# Editing an antibody Fv against a YceI-like protein

The target was a lipid/polyisoprenoid-binding YceI-like domain-containing protein from Bacteroidota.

Target sequence: MNFTWIIALIGLTFGQLSDTKLYEVDKGSVYFRSDAPLELIEASSTELKGLINAEERTFAFSVPMSSFEGFNSPLQRVHFNENYMESKQYPNATFSGKIIENIDFTKDGLYTVRAKGQLNVHGIKRERIIRSELQVEEGQIEVRADFTVLLAEHDISIPKIVHQKIAEEIAVEIRAVFLPKTP

Starting Fv, numbered sequentially along each chain: VH: QVQLVQSGAEVKKPGSSVKVSCKASGGSFRNFPFSWVRQAPGQGLEWMGGIIPPSGTTNYAQKFQGRVTITADESTSTAYMELSSLRSEDTAVYYCARLRLSFPFGSSRKIFTMYIWGQGTTVTVSS VL: QSALTQPASVSASPGQSITISCTGTSSDTGLWDYVSWYQQHPGKAPKLLIFDANKRPSGVSHRFSGSKSGNTASLTISGLQAEDEADYYCASYNSNDHTVFGTGTKVTVL

The two are predicted to dock like this:
């Protein structure tokens, strides 16, 4: 829905880049799983967007909440967007910050890094340090990150009637391929 | 493009040891995991073990545990495999391979694929 | 851990398609998402053809494709050519994340 807004925010964040090596998501996906005693809920999005500034070691990711597909029913997707995420008011989840380790993205290899930044879910920002695997090969950066999100930390309450069907801690998996952004 | 160049053929006596080298060029050696695979004459491929730099974590097939030592020297961009207490059945071509991490959803396992291979080193064990 | 089972040989005429199966004793079907396939010409090192069950590395012909179903993975070679005559190995992983190769398949182009 707000891809233009996402692009504008990313562009403003990186608007002073002229000759800096910039990488953009070519293929990116987010998957989440709520594994509760009475119900397993899974959904994924293929609309993850993101940028990495290799020289400054900064990054920004964004995913539209309305882009998640799956769920156990169409009604469950509606409740996700309307009741829990409030996607009209908070259309995107974001994560932006800096890669702690000083790595050289021009050198092929497998790197384990810590991405430190602000995770904005449901309009609530929390600082997170997310361990990520980066595989650099022939100008590509492939990213893997698996982490959890506590719903209470993002002001998402679980009604008592469904508390055994929605997990308090949500497993999240990110997979992305970044390519150099051509001048 | 990374290339792997292995040391030359060796002829060894039973009971001795062999150390095969694998030099990487054309890319960063640091943070590259490696595996060693052998192939006896007329036989299939047999995984021996691997190493993950810079931690140096090694993982060996049970068959070779206690006889194989896999190391890496980042200063020379060279991986090594040493096999001790050689027997005639250790006659084989020994390959090194640079590994690539697999990133499928739904798994936290670190699974590696052998995507670049050395040319092989023939080791002959005979009396 | 037993080697993965492959047919010992497969042959076909140029232009035909062949499929090579790779079957294991399944205790962890998730590991079939990681199956890789290698081509080996006589006297040469193996070459990666397929990884993660169905992905091709850069420079590998689209004539090679991979698939999986249950505890079986398959490599398909379409439009068979003379240079495809080689040995082919699948690989997967055991519960200790050790690589387990298949028994190998010799492909003969008639």
């Amino acid at each position: 829905m707000n891809f233009t807004w996402i692009i504008a925010l990313i562009g403003l964040t990186f608007g002073q880049l002229s000759d800096t090596k910039l990488y953009e998501v070519d293929k990116g996906s987010v998957y989440f799983r709520s594994d509760a005693p009475l119900e397993l809920i899974e959904a994924s999005s293929t609309e993850l967007k993101g940028l990495i500034n290799a020289e400054e070691r900064t990054f920004a990711f964004s995913v539209p909440m309305s882009s998640f597909e799956g769920f156990n029913s169409p009604l469950q997707r509606v409740h996700f967007n309307e009741n829990y995420m409030e996607s009209k008011q908070y259309p995107n989840a974001t994560f932006s910050g800096k890669i702690i380790e000083n790595i050289d993205f021009t050198k092929d290899g497998l790197y384990t890094v810590r991405a430190k930044g602000q995770l904005n879910v449901h309009g609530i920002k929390r600082e997170r340090i997310i361990r990520s695997e980066l595989q650099v090969e022939e100008g590509q950066i492939e990213v893997r990150a698996d982490f959890t999100v506590l719903l209470a930390e993002h002001d998402i309450s679980i009604p008592k009637i469904v508390h055994q069907k929605i997990a308090e801690e949500i497993a999240v998996e990110i997979r992305a391929v970044f390519l150099p952004k051509t001048p | 493009q990374v290339q792997l160049v292995q040391s030359g053929a060796e002829v060894k006596k039973p009971g001795s040891s062999v150390k095969v080298s694998c030099k990487a060029s054309g890319g960063s050696f640091r943070n590259f995991p490696f595996s060693w695979v052998r192939q006896a004459p007329g036989q299939g491929l047999e995984w021996m073990g691997g190493i993950i730099p810079p931690s140096g974590t090694t993982n060996y097939a049970q068959k070779f545990q206690g006889r194989v030592t896999i190391t890496a020297d980042e200063s020379t961009s060279t991986a090594y495999m040493e096999l001790s207490s050689l027997r005639s059945e250790d006659t084989a071509v020994y390959y090194c391979a640079r590994l690539r991490l697999s990133f499928p959803f739904g798994s936290s396992r670190k699974i590696f694929t052998m995507y670049i291979w050395g040319q092989g080193t023939t080791v002959t064990v005979s009396s | 851990q037993s080697a993965l089972t492959q047919p010992a040989s497969v042959s076909a005429s140029p232009g035909q398609s062949i499929t090579i199966s790779c079957t294991g004793t399944s205790s962890d079907t998730g590991l079939w998402d990681y199956v890789s396939w290698y081509q080996q010409h006589p006297g040469k090192a193996p070459k990666l053809l397929i990884f993660d069950a169905n992905k091709r590395p850069s420079g590998v012909s689209h004539r090679f494709s991979g698939s999986k179903s249950g505890n079986t993975a398959s490599l398909t070679i379409s439009g068979l050519q003379a240079e495809d005559e080689a040995d082919y190995y699948c690989a997967s992983y055991n519960s200790n994340d050790h690589t387990v190769f298949g028994t190998g398949t010799k492909v003969t182009v008639l």

Every structure and effect described here was predicted, and none was measured.

Candidate 1. Heavy-chain F103I replaced a CDR-H3 phenylalanine that lay against target Glu133, Glu142, Val143, Arg144 and Arg175, its backbone hydrogen-bonded to Arg175. Binding was predicted to be poorer than for the template, the best design so far and at this point the starting Fv. No reliable bound structure emerged. Isoleucine probably could not cover these long side chains as a flat ring could.

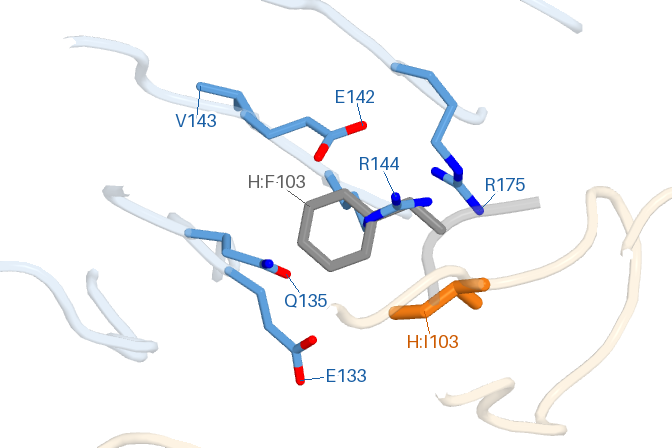
Heavy-chain F103I, with the old side chain gray, the new one orange, and target residues including Glu142, Arg144 and Arg175 blue. Each close-up shows one of several predicted models, with close polar atoms joined by dashes; the text follows the consensus of the predictions, so the two can differ.

Candidate 2. Heavy-chain N31D changed a CDR-H1 asparagine that made a backbone-to-backbone hydrogen bond with target Leu110. It underperformed the template in the prediction, and its placement on the target was uncertain. Aspartate is nearly the same shape as asparagine, so the likely problem was negative charge facing an already acidic surface.

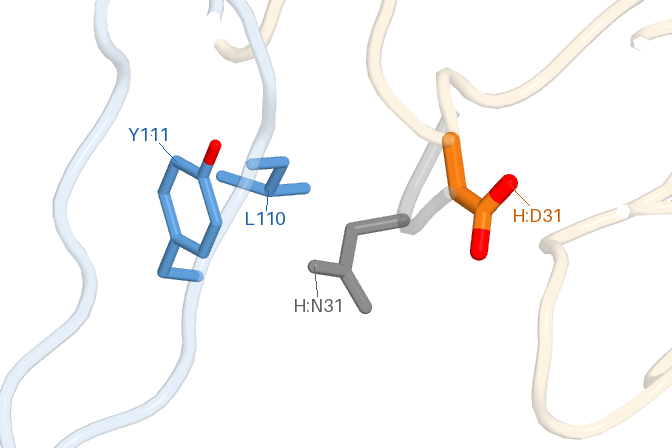
Heavy-chain N31D beside target Leu110 and Tyr111.

Candidate 3. Heavy-chain S108N enlarged a CDR-H3 serine whose backbone hydrogen-bonded to target Arg144. Predicted binding was about equivalent to the template's. Asn108 only grazed Arg144, and the bond from heavy-chain Asn31 to target Leu110 disappeared. Neither hydrogen bond seemed essential.

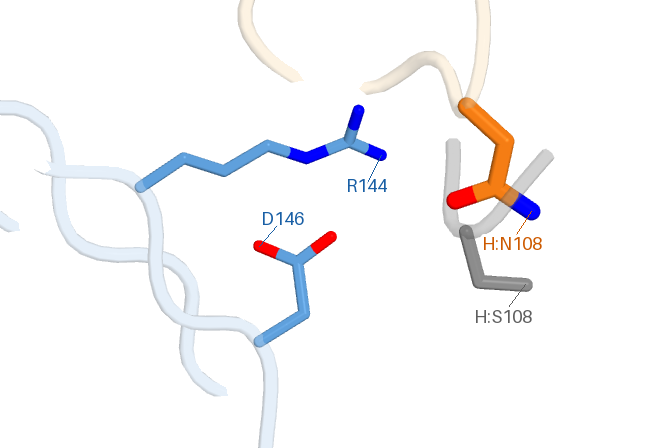
Heavy-chain S108N near target Arg144 and Asp146.

Candidate 4. Heavy-chain F103R put a flexible, positive side chain in place of the ring lying across target Glu133, Glu142, Val143, Arg144 and Arg175. With it in place, predicted binding fell, and the complex could not be modelled with confidence. The glutamates might have welcomed arginine, but the two target arginines could have repelled it. Together with F103I, this suggested a preference for the aromatic ring.

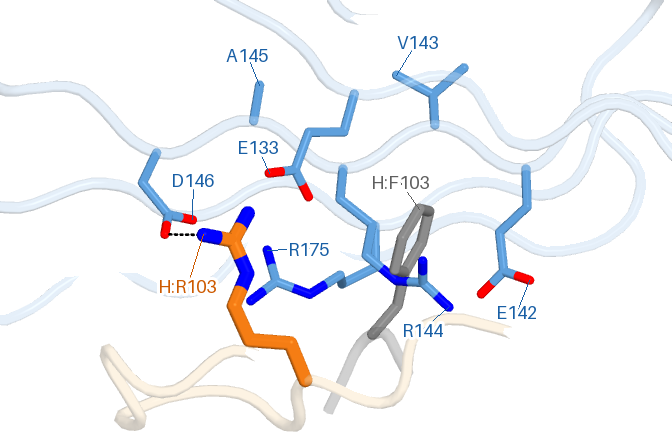
Heavy-chain F103R among target Glu133, Glu142, Arg144 and Arg175.

Candidate 5. Heavy-chain S107F altered a CDR-H3 serine that only brushed target Arg144, Glu173 and Arg175. The computed verdict was essentially unchanged binding. Phe107 hydrogen-bonded to Arg144 and Glu173 through its backbone, but its ring apparently found no useful surface to cover.

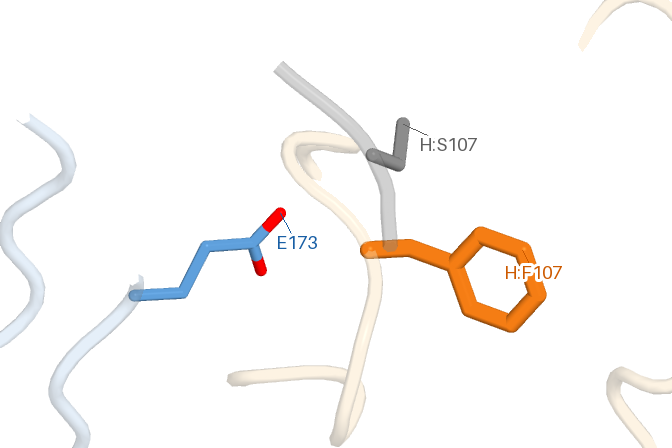
Heavy-chain S107F near target Glu173.

Candidate 6. Heavy-chain S108T added a methyl group to the serine whose backbone bonded to target Arg144. Binding was expected to be comparable to the template's. Thr108 made only glancing contact with target Arg144 and Asp146, and the heavy-chain Asn31 bond to target Leu110 was again lost. Position 108 appeared indifferent among these small polar residues.

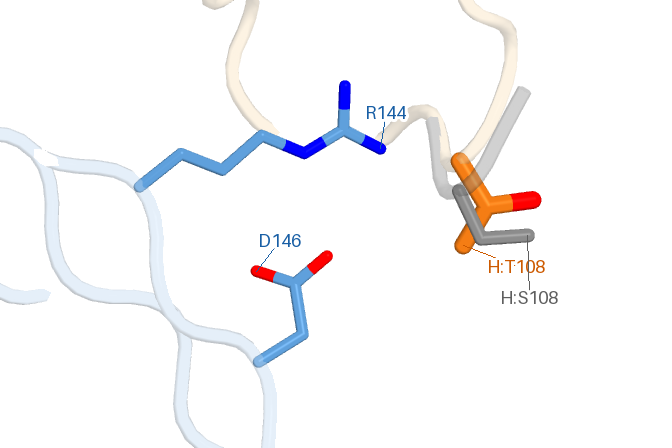
Heavy-chain S108T near target Arg144 and Asp146.

Candidate 7. Heavy-chain R100T removed a CDR-H3 arginine that formed salt bridges with target Glu137 and Glu142. Its predicted standing was below the template's, with no dependable binding geometry. Short, neutral and branched, threonine probably could not make up for the lost charge pairs.

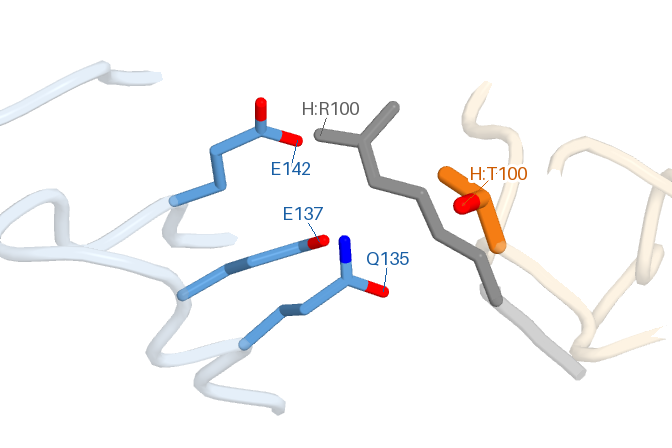
Heavy-chain R100T with target Gln135, Glu137 and Glu142.

Candidate 8. Heavy-chain N31G removed the side chain from the residue whose backbone bonded to target Leu110. Against the template, modelled binding came out about the same. Gly31 scarcely reached Leu110, and heavy-chain Phe32 gained packing on target Gln135. Heavy-chain Leu101, Pro104 and Tyr115 lost contacts with target Leu110, Arg175 and Glu137, respectively. That the side chain was dispensable supported charge as the problem with N31D.

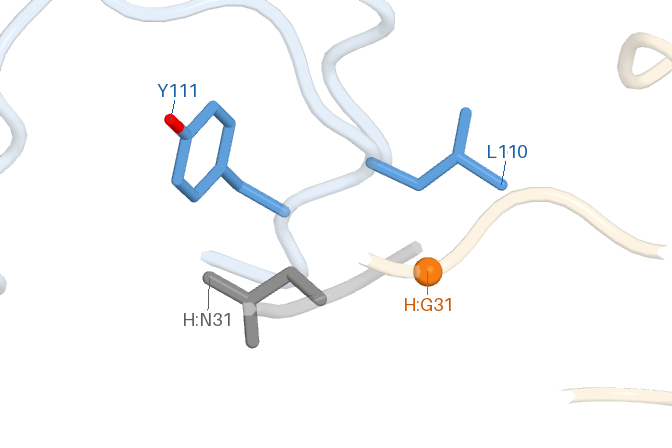
Heavy-chain N31G beside target Leu110 and Tyr111.

Candidate 9. Heavy-chain Y115R replaced a CDR-H3 tyrosine that rested against target Glu137. Predicted binding rose, and this became the template. Arg115 formed a salt bridge with Glu137, plausibly the source of the gain. In addition, heavy-chain Ser28 hydrogen-bonded to the backbone of target Asp108, and heavy-chain Asn31 packed against target Leu110.

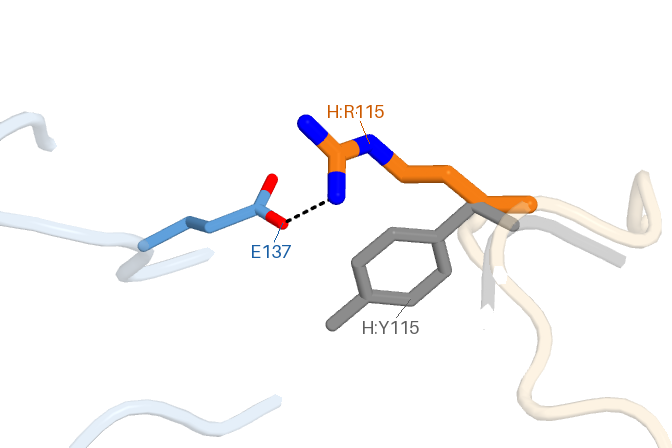
Heavy-chain Y115R beside target Glu137.

Candidate 10. Heavy-chain R100W replaced an arginine that, in the new template, paired with target Glu142 alone. The verdict was reduced predicted binding, and no trustworthy complex was obtained. The bulky, neutral indole gave up the salt bridge and may have fitted badly among the target's polar side chains.

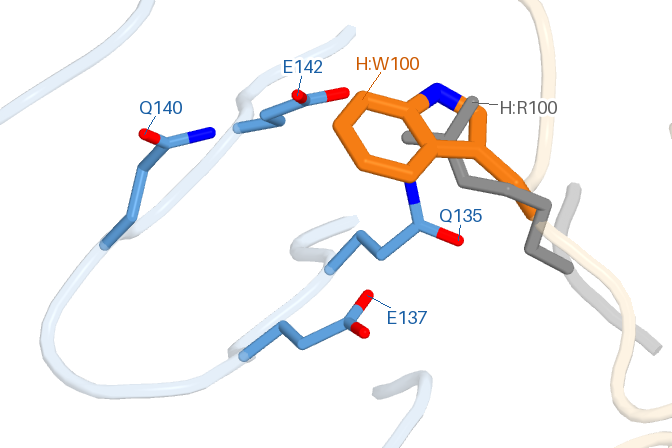
Heavy-chain R100W with target Gln135, Glu137 and Glu142.

Candidate 11. Heavy-chain R115P exchanged the arginine paired with target Glu137 for proline. Binding was predicted to be poorer. Pro115 made no consistent contact with the target, while heavy-chain Ser28 traded its bond to target Asp108 for packing on target Lys107. Proline probably could not reach Glu137, and its rigid backbone may also have strained the loop.

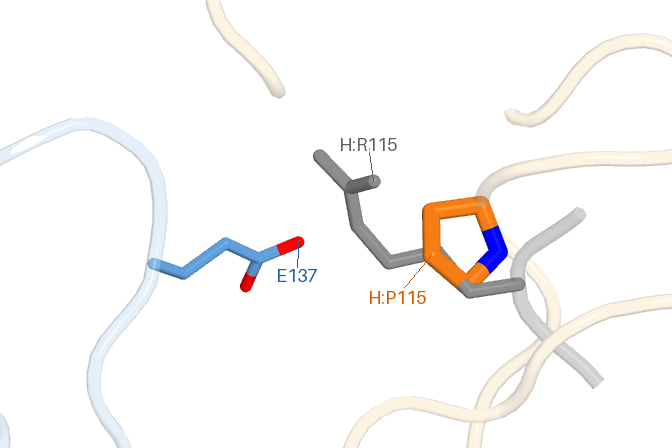
Heavy-chain R115P near target Glu137.

Candidate 12. Heavy-chain R115K kept a positive charge on the residue paired with target Glu137. It roughly matched the template in the prediction, so Arg115 stayed. Lys115 both lay against Glu137 and formed a salt bridge with it, and heavy-chain Ser28 gained packing on target Lys107. Either long, basic side chain seemed able to engage this glutamate.

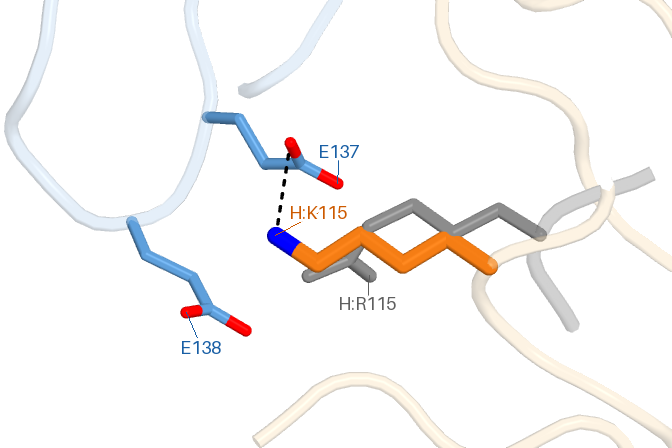
Heavy-chain R115K with target Glu137 and Glu138.

Candidate 13. Heavy-chain R100N substituted a small amide for the arginine paired with target Glu142. Computed binding was about equivalent, and the template kept Arg100. Asn100 packed against target Gln135 and hydrogen-bonded to target Glu137. In this background, those contacts apparently offset the missing salt bridge.

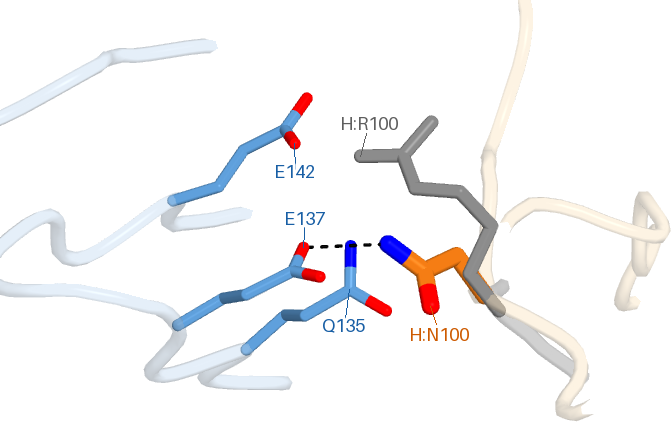
Heavy-chain R100N with target Gln135, Glu137 and Glu142.

Candidate 14. Heavy-chain P33V changed a CDR-H1 proline that had no consistent contact with the target. With valine in place, predicted binding rose, and the edit joined Y115R in the template. Val33 only skimmed target Leu110, too little to explain the gain. However, heavy-chain Asn31 gained packing on target Tyr111, and heavy-chain Ser28 now bonded to target Asp108 backbone to backbone. Removing proline may have let the loop settle more closely.

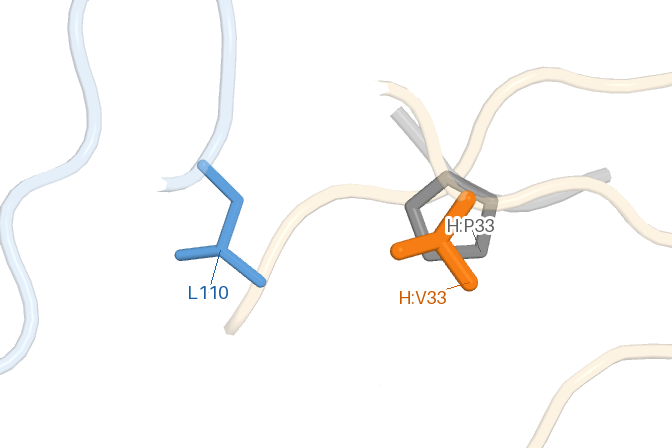
Heavy-chain P33V near target Leu110.

Candidate 15. Heavy-chain R100N was made again, now with Val33 present. In this template, Arg100 packed against target Gln135 and formed salt bridges with target Glu137 and Glu142. The verdict was greatly reduced predicted binding, with no reliable bound structure. The arginine was doing more here than in candidate 13, which may explain why the same edit cost so much more. Tolerance in one background did not guarantee it in another.

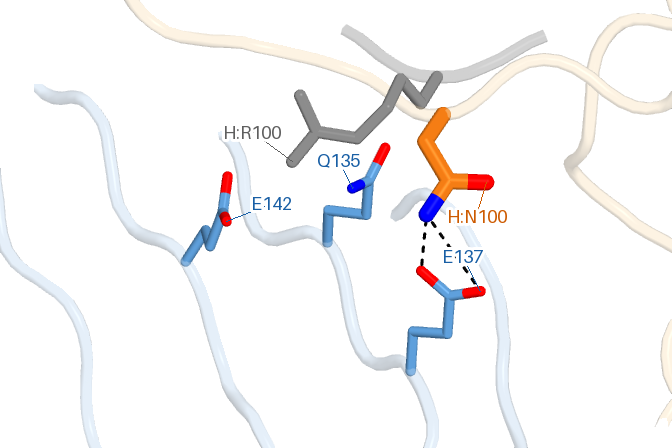
Heavy-chain R100N in the Val33 background, with target Gln135, Glu137 and Glu142.

Candidate 16. Heavy-chain L101K replaced a CDR-H3 leucine that lay against target Leu110 and Glu133, its backbone bonded to target Gln135. Binding was predicted to be better, and the edit was carried forward. Lys101 kept the Leu110 packing and the backbone bond, and added a salt bridge to Glu133, although its charge sat near target Arg144. Heavy-chain Phe103 gained packing on target Leu110, Glu133 and Gln135. Backbone bonds were lost from heavy-chain Ser28 to target Asp108, and from heavy-chain Ser108 and Arg109 to target Arg144. Lysine probably suited the site because its hydrocarbon stem could stand in for leucine while its tip paired with the acid.

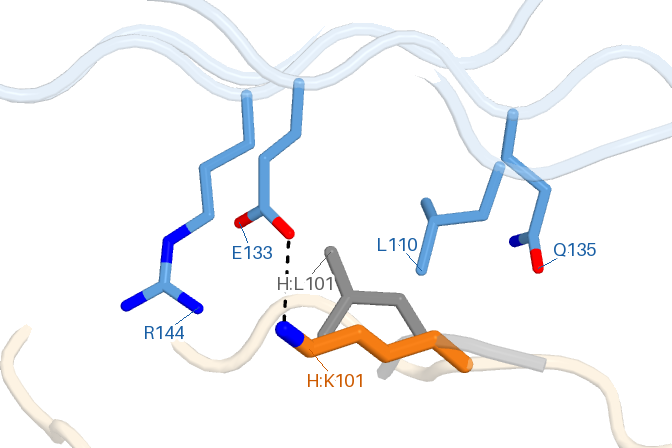
Heavy-chain L101K with target Leu110, Glu133, Gln135 and Arg144.

Candidate 17. Heavy-chain R115W replaced an arginine that by now packed against target Glu137 and formed salt bridges with target Glu137 and Glu138. It outperformed the template in the prediction and was kept. Trp115 lay against Glu137 and hydrogen-bonded to it. Heavy-chain Val2 and Ser28 gained contacts with target Asp108, and heavy-chain Asn31 with target Leu110, while heavy-chain Arg100 lost its bridge to Glu137. Positive charge was thus not required at 115. The indole's broad face and hydrogen-bond donor, along with the added contacts elsewhere, may have outweighed the lost salt bridges.

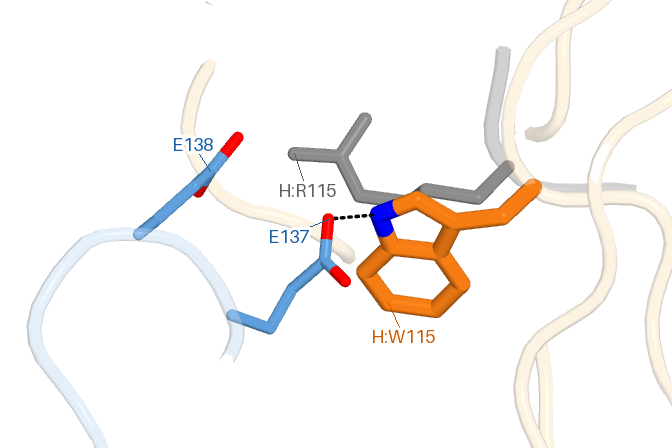
Heavy-chain R115W with target Glu137 and Glu138.

The best design was candidate 17, carrying heavy-chain P33V/L101K/Y115W relative to the start. It was predicted to bind far better than the starting Fv, with a confidently modelled interface.

Final Fv: VH: QVQLVQSGAEVKKPGSSVKVSCKASGGSFRNFVFSWVRQAPGQGLEWMGGIIPPSGTTNYAQKFQGRVTITADESTSTAYMELSSLRSEDTAVYYCARLRKSFPFGSSRKIFTMWIWGQGTTVTVSS VL: QSALTQPASVSASPGQSITISCTGTSSDTGLWDYVSWYQQHPGKAPKLLIFDANKRPSGVSHRFSGSKSGNTASLTISGLQAEDEADYYCASYNSNDHTVFGTGTKVTVL

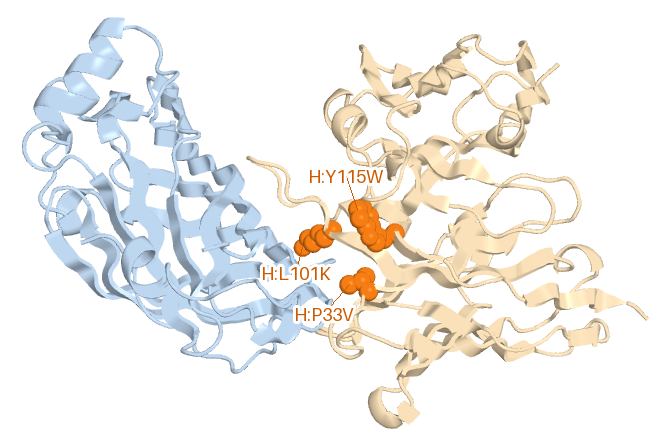
The final complex, with the target pale blue, the Fv pale orange, and side chains that differ from the start as orange spheres.

The predictions favored an interface carried by the heavy chain, chiefly CDR-H3, laid across the target's strands. Phe103 was preferred over isoleucine or arginine for covering the patch around target Glu133, Glu142, Val143 and Arg144. Heavy-chain Phe105 lay against target Ser29, Tyr31, Glu173 and Arg175, though it was never varied.

The target's glutamates were best met by long, basic side chains at heavy-chain 100 and 101: arginine for Glu142 and lysine for Glu133. The unedited heavy-chain Arg98 paired with target Glu137. At heavy-chain 115, the predictions favored a large side chain able to both cover and bond to Glu137, with tryptophan ahead of arginine, and lysine about level with arginine.

In CDR-H1, which lay along target residues 108 to 111, the predictions favored valine over proline at 33 and a neutral residue at 31. The edits tried at heavy-chain 107 and 108 made little difference. The heavy-chain changes to avoid, by these predictions, were aspartate at 31, proline at 115, loss of the ring at 103, and replacement of Arg100, which was tolerated only with asparagine and only before Val33 was present.